Nanobody design against a Phycisphaerae aldolase

The target is a protein annotated as an aldolase from a Phycisphaerae bacterium, possibly a single domain of it.

Target sequence: MSSGFNQREEGNEAKIKHDSDVHFRIQARRDKLLGEWVAAQLGLEGDAAAKYALEVVKADIQEPGDDDVLKKILADFKKHGIDHSEDAVSQRMAEFESIATEQVHQEGFDADD

Starting nanobody: EVQLVESGGGLVRAGGSLRLSCAASLRNNHIGALPMGWFRQDPGKEREFVAAIDMLSGRTSYPDSVKGRFTISKDNARNAVYLQMNNLKPEDTAVYYCAVDLFGTRNPEEYNYWGQGTQVTVSS

Co-folded model of the target and the binder:
């Protein structure tokens, strides 16, 4: 009896952890795509573009939510004299999140669902 | 800030075994949701891929040079990976690095976040 309840609690925790990890993987992929797009807007190429995309992922890892990533991108655009509204950047973030979701699902880790 | 912490390196005689461990030392408990792997490097040489595991799917990958001797495994609850190294040879001597693909691409050539490394020395 009690071991059955313990197995359900452990199973629920494992599923919550898995779903949270999948979401994190999607966010990391979104941040890569977003960072590459921003780098192109800033005129970065090659290693500099890859380094910028990595900075975007790192900013998101440090704090949950999209606010730190959005703030970084808007500040970097302002620093380079590029005029993008907060709404325009937020729209791009949502588009890349949708693409990232499809890419992560296509890679097959959800085959057990 | 994200840090990868390797342990388990040391000196061992040829034919022996070592087990390396790598855990994310960080406030964010999800770094282990990304692909993780082991690489090794001799001084003056390029880093060589040794093993990778996708923490979500459990898929593993090895080059022929270590296949059958080395086994990568994972512990998702601890955001950790392990490298069991058996039948060690002097040519396995190197600094072994834990690495993460922060972009989540599963491409071994795109590992972009690295630990400090742990020395493995195999004496004849």
């Amino acid at each position: 009896m009690s071991s059955g309840f313990n197995q359900r609690e452990e199973g629920n925790e494992a599923k919550i952890k898995h779903d949270s990890d999948v979401h994190f993987r999607i966010q990391a992929r979104r941040d890569k795509l977003l960072g590459e797009w921003v780098a192109a807007q800033l005129g970065l190429e090659g290693d500099a573009a890859a380094k910028y995309a990595l900075e975007v992922v790192k900013a998101d890892i440090q704090e949950p939510g999209d606010d730190d990533v959005l703030k970084k991108i808007l500040a970097d655009f302002k620093k380079h004299g590029i005029d993008h509204s907060e709404d325009a950047v937020s729209q791009r973030m949502a588009e890349f999140e949708s693409i990232a979701t499809e890419q992560v699902h296509q890679e097959g880790f959800d085959a057990d669902d | 800030e994200v840090q990868l912490v390797e342990s388990g390196g040391g000196l061992v005689r040829a034919g022996g075994s070592l087990r390396l461990s790598c855990a994310a030392s960080l406030r964010n408990n999800h770094i282990g949701a990304l692909p993780m792997g082991w690489f090794r490097q001799d001084p003056g040489k390029e880093r060589e891929f040794v093993a990778a595991i996708d923490m979500l799917s459990g898929r593993t990958s090895y080059p022929d040079s270590v296949k059958g001797r080395f086994t990568i495994s994972k512990d998702n609850a601890r955001n950790a990976v392990y490298l069991q190294m058996n039948n060690l040879k002097p040519e396995d001597t190197a600094v072994y690095y834990c690495a993460v693909d922060l972009f989540g691409t599963r491409n071994p050539e795109e590992y972009n976040y690295w630990g400090q490394g742990t020395q493995v020395t195999v004496s004849s």

The site is mostly helical. Target F24, L54, V57 and I61 offer hydrophobic surface among charged residues, including K17, D21, R25, R29, K32 and K58, and a loop near the C-terminus adds F109.

All structures and binding outcomes here are predictions, with no experimental affinity data behind them. Numbering is sequential along each chain, not by an antibody scheme. Mutations are always in the nanobody, and each mutant is built on and compared with the baseline, the best design so far.

Once N28G+H30R is made in CDR1, the predicted interaction is preserved at about the starting level. G28 gives up a hydrogen bond to the backbone of target I61. R30 still lies against target F24, but loses the histidine's bonds to target S20 and D21 and brings positive charge near target K17. New packing of binder L102 on target I61 may compensate. The baseline stays.

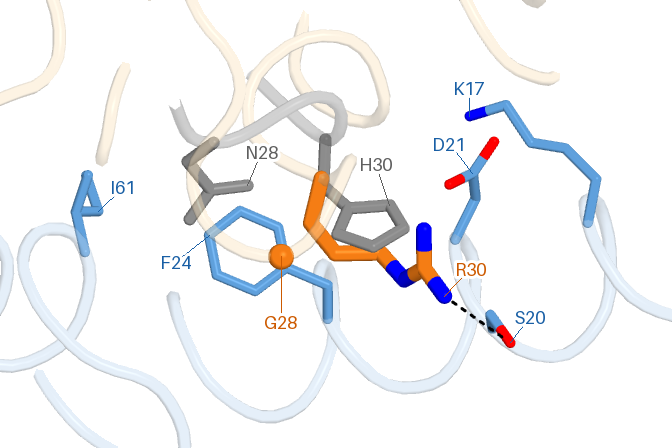
H30R and N28G near target K17, S20, D21, F24 and I61, with old side chains gray, new ones orange and target residues blue. Each close-up shows one of several predicted models, with close polar atoms joined by dashes; the description keeps to bonds found in a majority of the models.

It seems that R59F+L102S is very unfavorable to predicted binding. No reliable pose emerges, so there are no new contacts to read. In the baseline, CDR3's L102 rests on target L54 and K58, while CDR2's R59 only grazes target E107. Putting a small polar serine on hydrophobic surface is the likelier cause, though the mutations are not separated.

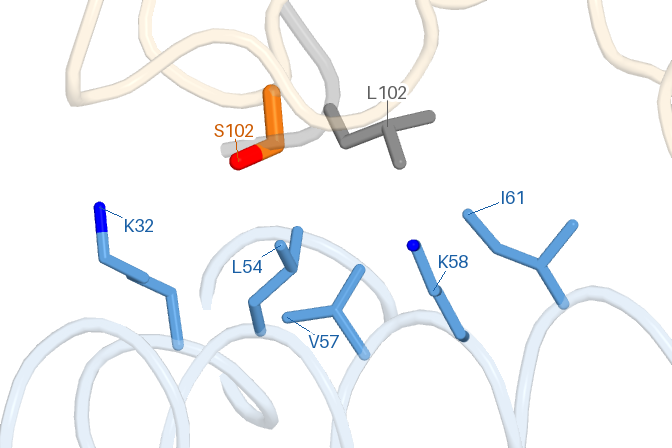
L102S with target K32, L54, V57, K58 and I61.

Predicted binding with I31Y+L102Y holds. In CDR1, Y31 packs on target F24, which isoleucine only brushed. Y102 trades target K58 for A28, V57 and I61 while keeping L54, so a large ring appears tolerable here. However, the pose shifts and binder F103 loses its backbone bond to target R29. Gains and losses may cancel, and the baseline is unchanged.

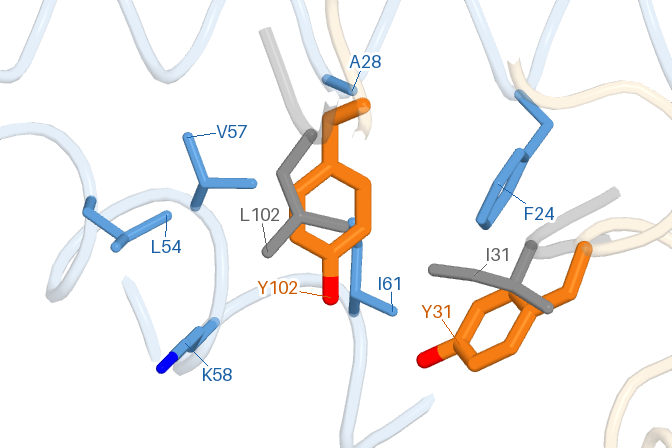
L102Y and I31Y with target F24, A28, L54, V57, K58 and I61.

Once Y111F is made in CDR3, the modelled interaction is strengthened. Neither ring makes steady contact with the target, so local contacts do not explain the gain. Elsewhere, binder S57 and R59 settle against target F109 and D113, while some CDR1 and CDR3 contacts lapse. Removing the hydroxyl may act indirectly through loop shape. This mutant becomes the baseline.

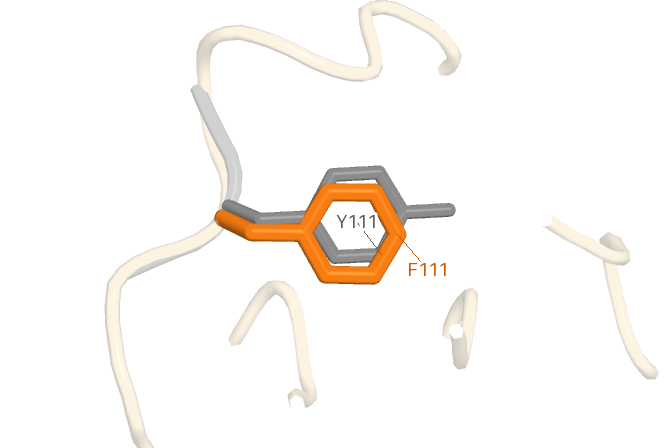
Y111F, with no target residue close enough to draw.

The CDR3 pair L102I+N112V appears unfavorable to predicted binding. Both positions leave target L54: I102 moves to target A28, R29 and V57, and V112 to target V57 and K58. The pose shifts, and CDR2 loses contacts with target F109 and D113. Hydrophobicity alone is evidently insufficient, and these beta-branched side chains may seat the loop differently.

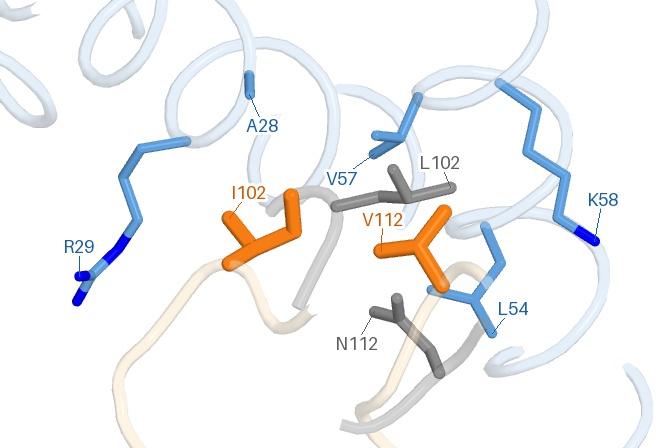
L102I and N112V with target A28, R29, L54, V57 and K58, the old binder laid onto the new pose.

Computed binding with A33F+R106Q worsens. In CDR1, F33 covers target D21 and F24 as alanine did, but loses the backbone bond to target R25, perhaps because the ring pushes the loop away. In CDR3, Q106 still touches target E107 but no longer bonds to its backbone. Either loss could be responsible.

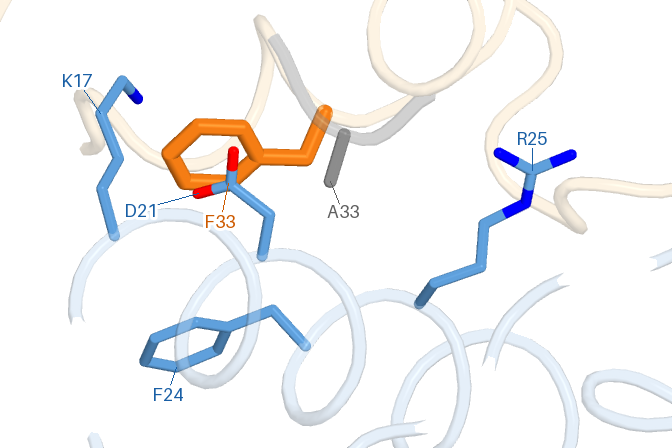
A33F with target K17, D21, F24 and R25.

Once N112G is made, the predicted interaction is undermined. The asparagine lies against target L54, which glycine can hardly reach, and binder R106 also stops packing on target E107. This single mutation suggests that the side chain helps cover L54 or steadies CDR3.

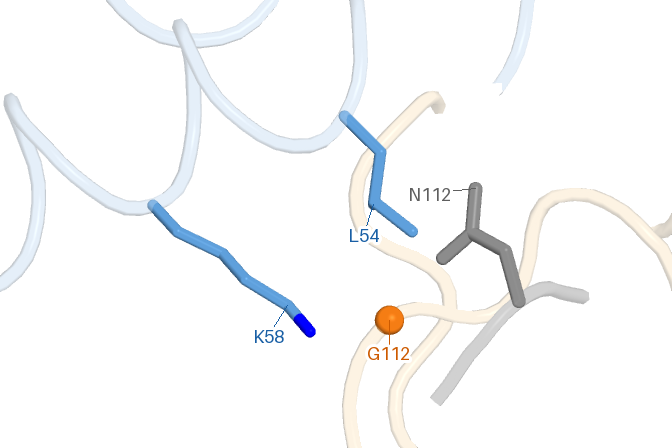
N112G with target L54 and K58.

N29H+G104E looks unfavorable to modelled binding. Position 29 in CDR1 has no steady contact before or after. In CDR3, the backbone of G104 hydrogen-bonds to target R25 and R29. Glutamate replaces those bonds with salt bridges, but also approaches the like charge of target E107. Pairing opposite charges may not repay the loss of a close backbone fit.

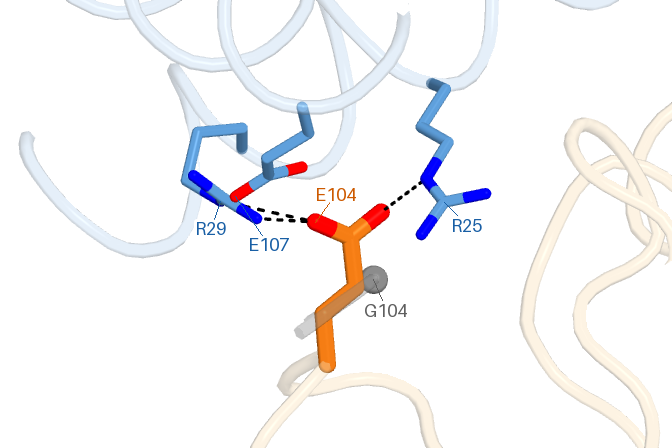
G104E with target R25, R29 and E107.

Predicted binding with N29S+G104N worsens as well. S29 makes no steady contact, while N104 bonds to target R25 and R29 and packs on R25. Yet CDR2 loses its contacts with target F109 and D113. A side chain at 104 may disturb the wider fit, although both mutants at this position also change N29.

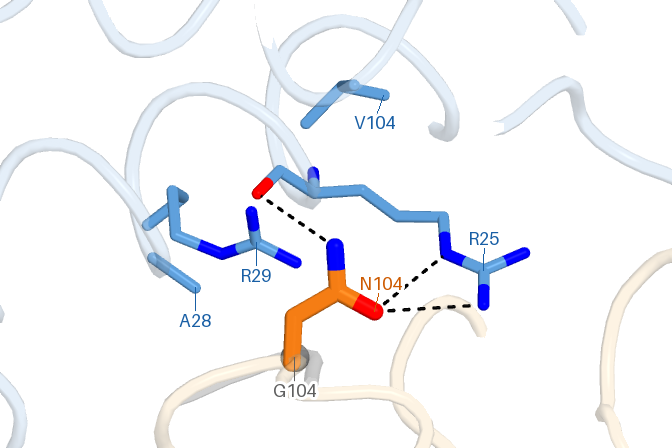
G104N with target R25, A28, R29 and V104.

Once D54Q+T60K is made in CDR2, the computed interaction is weakened. Neutral Q54 cannot keep the aspartate's salt bridge with target R25, and binder A33 also loses its backbone bond to that arginine. Position 60 has no steady contact in either form, so the missing negative charge is the more plausible cause.

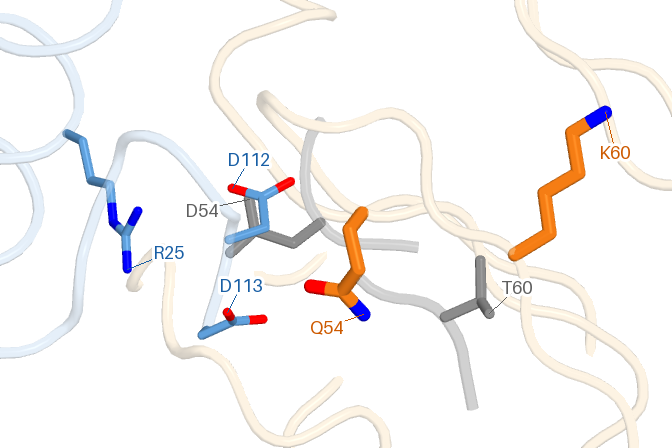
D54Q and T60K with target R25, D112 and D113.

It seems that L34A+S57A is unfavorable to predicted binding. CDR1's L34 packs on target F24, while CDR2's S57 packs on target F109 and shares a backbone bond with target A111. The alanines only skim these surfaces. Reduced cover of either aromatic ring could account for the decline.

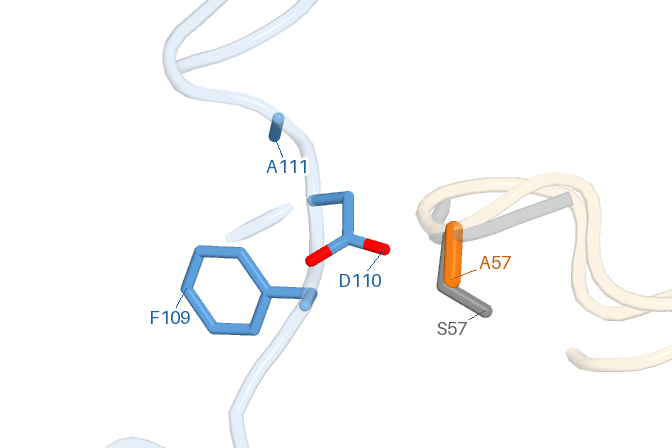
S57A with target F109, D110 and A111.

Modelled binding with G32S+E110D improves. In CDR1, S32 hydrogen-bonds to target D21 where glycine had no steady contact, and binder N29 regains a backbone bond to target K17. In CDR3, the previously uninvolved position 110 now just reaches target K32. A small hydroxyl suits an exposed carboxylate, making serine the likelier contributor, but both mutations enter the baseline.

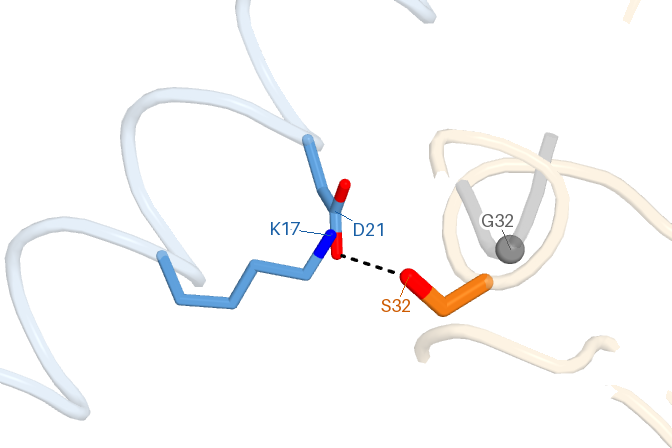
G32S with target K17 and D21.

Once N107R+P108R is made in CDR3, the predicted interaction is strengthened. Neither original residue has steady target contact. R108 gains none, and R107 sits near the like charge of target K32, so the contacts do not explain the result. Loop shape or attraction to a target that is acidic overall might contribute. Both mutations are carried forward.

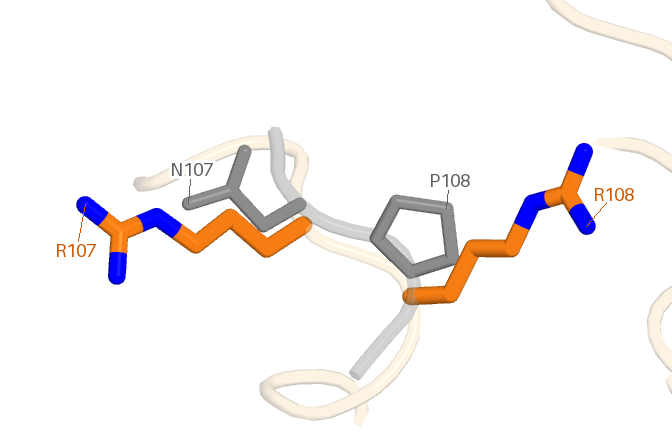
N107R and P108R, with no target residue close enough to draw.

Y113D, at the end of CDR3, appears inconsequential for predicted binding. The tyrosine only grazes target K58 in this baseline, whereas aspartate forms a salt bridge with it. An exposed ion pair may gain little over the same charges in water. The baseline keeps tyrosine.

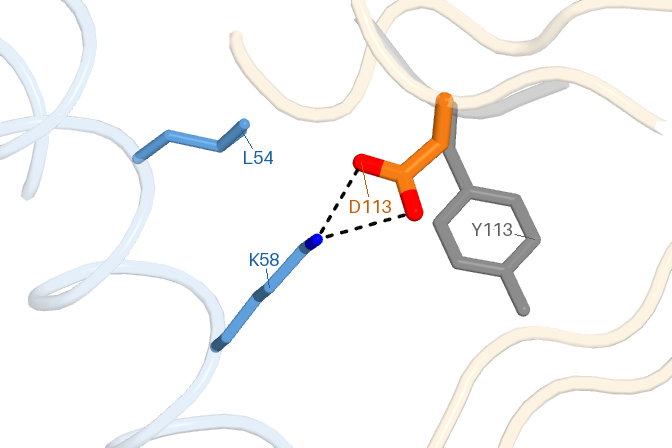
Y113D with target L54 and K58.

Computed binding with N29S+S32G worsens. S29 loses the backbone bond to target K17, and G32 loses the bonds that serine makes in this baseline to target K17 and D21. Binder L26 and R27 also let go of target F24, I61 and Q62. This fits a role for S32 in anchoring CDR1, though N29S may share the cost.

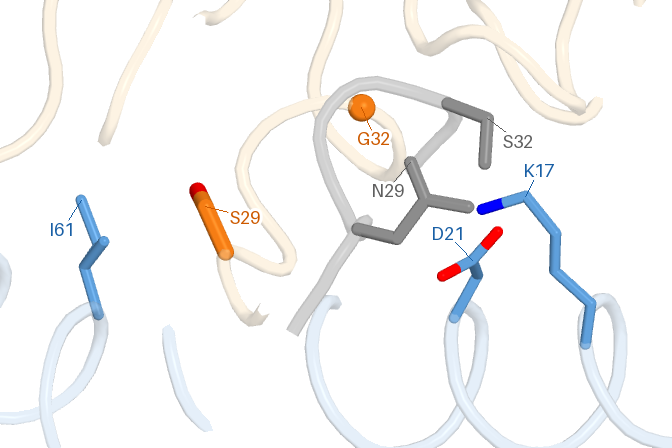
S32G and N29S with target K17, D21 and I61.

Once R106G+R107G is made, the modelled interaction is undermined. The glycines remove positive charge near target R25 and K32, but make no steady contact, and the bond from R106 to the backbone of target G108 disappears. That loss, or a more flexible CDR3, may outweigh any relief of repulsion.

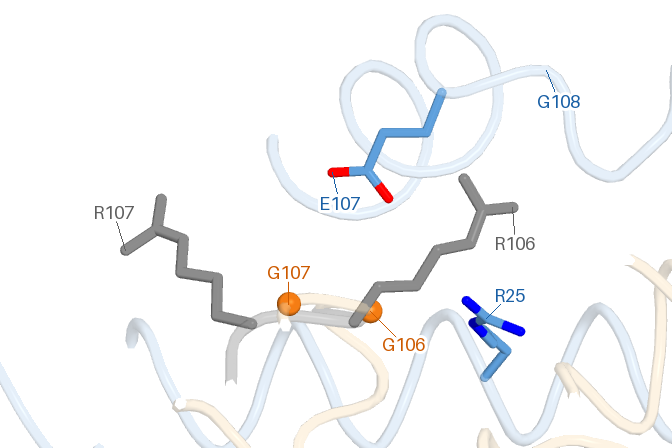
R106G and R107G with target R25, E107 and G108.

It seems that S32E is unfavorable to predicted binding. Glutamate packs on target K17 and forms a salt bridge with it, but puts negative charge beside target D21. A small neutral hydroxyl can bond to both oppositely charged neighbors, which probably explains the preference for serine.

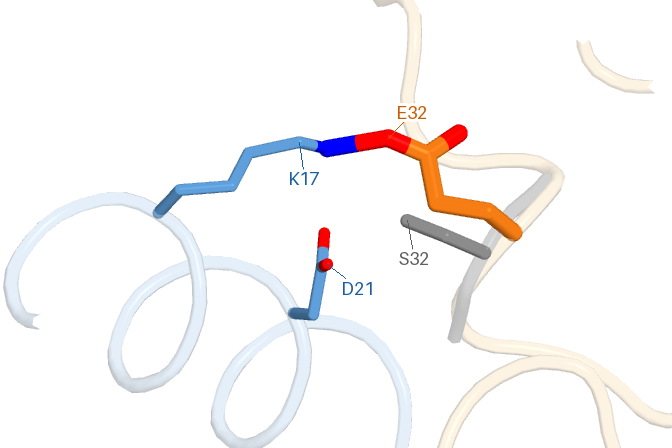
S32E with target K17 and D21.

The best design carries G32S+N107R+P108R+E110D+Y111F. It is predicted to bind far better than the start, and its interface is modelled with confidence.

Final nanobody: EVQLVESGGGLVRAGGSLRLSCAASLRNNHISALPMGWFRQDPGKEREFVAAIDMLSGRTSYPDSVKGRFTISKDNARNAVYLQMNNLKPEDTAVYYCAVDLFGTRRREDFNYWGQGTQVTVSS

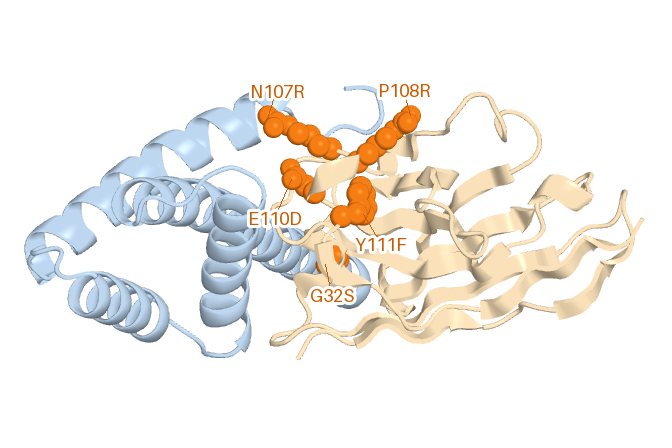
The final complex, with the target pale blue, the binder pale orange and side chains that differ from the start as orange spheres.

The predictions favor hydrophobic cover at three places: binder L26, H30 and L34 over target F24, binder L102, F103 and N112 around target L54 and V57, and binder L56 and S57 against target F109. Position 102 appears to need bulk of a suitable shape, with leucine retained and tyrosine tolerated alongside I31Y. Target R25 and R29 seem best met by an acid at binder 54 and by backbone bonds from small residues, A33 and G104. Between target K17 and D21, the predictions favor serine at binder 32. They also favor keeping arginines at binder 106 to 108 and phenylalanine at 111, although direct contacts explain little of that preference.

The predictions argue against trimming side chains that cover hydrophobic surface, enlarging positions 33 and 104, neutralizing D54 or placing an acid beside target D21, though several of these lessons rest on paired mutations. A new salt bridge is not enough to justify a mutation here, since none of the mutants that add one improves predicted binding.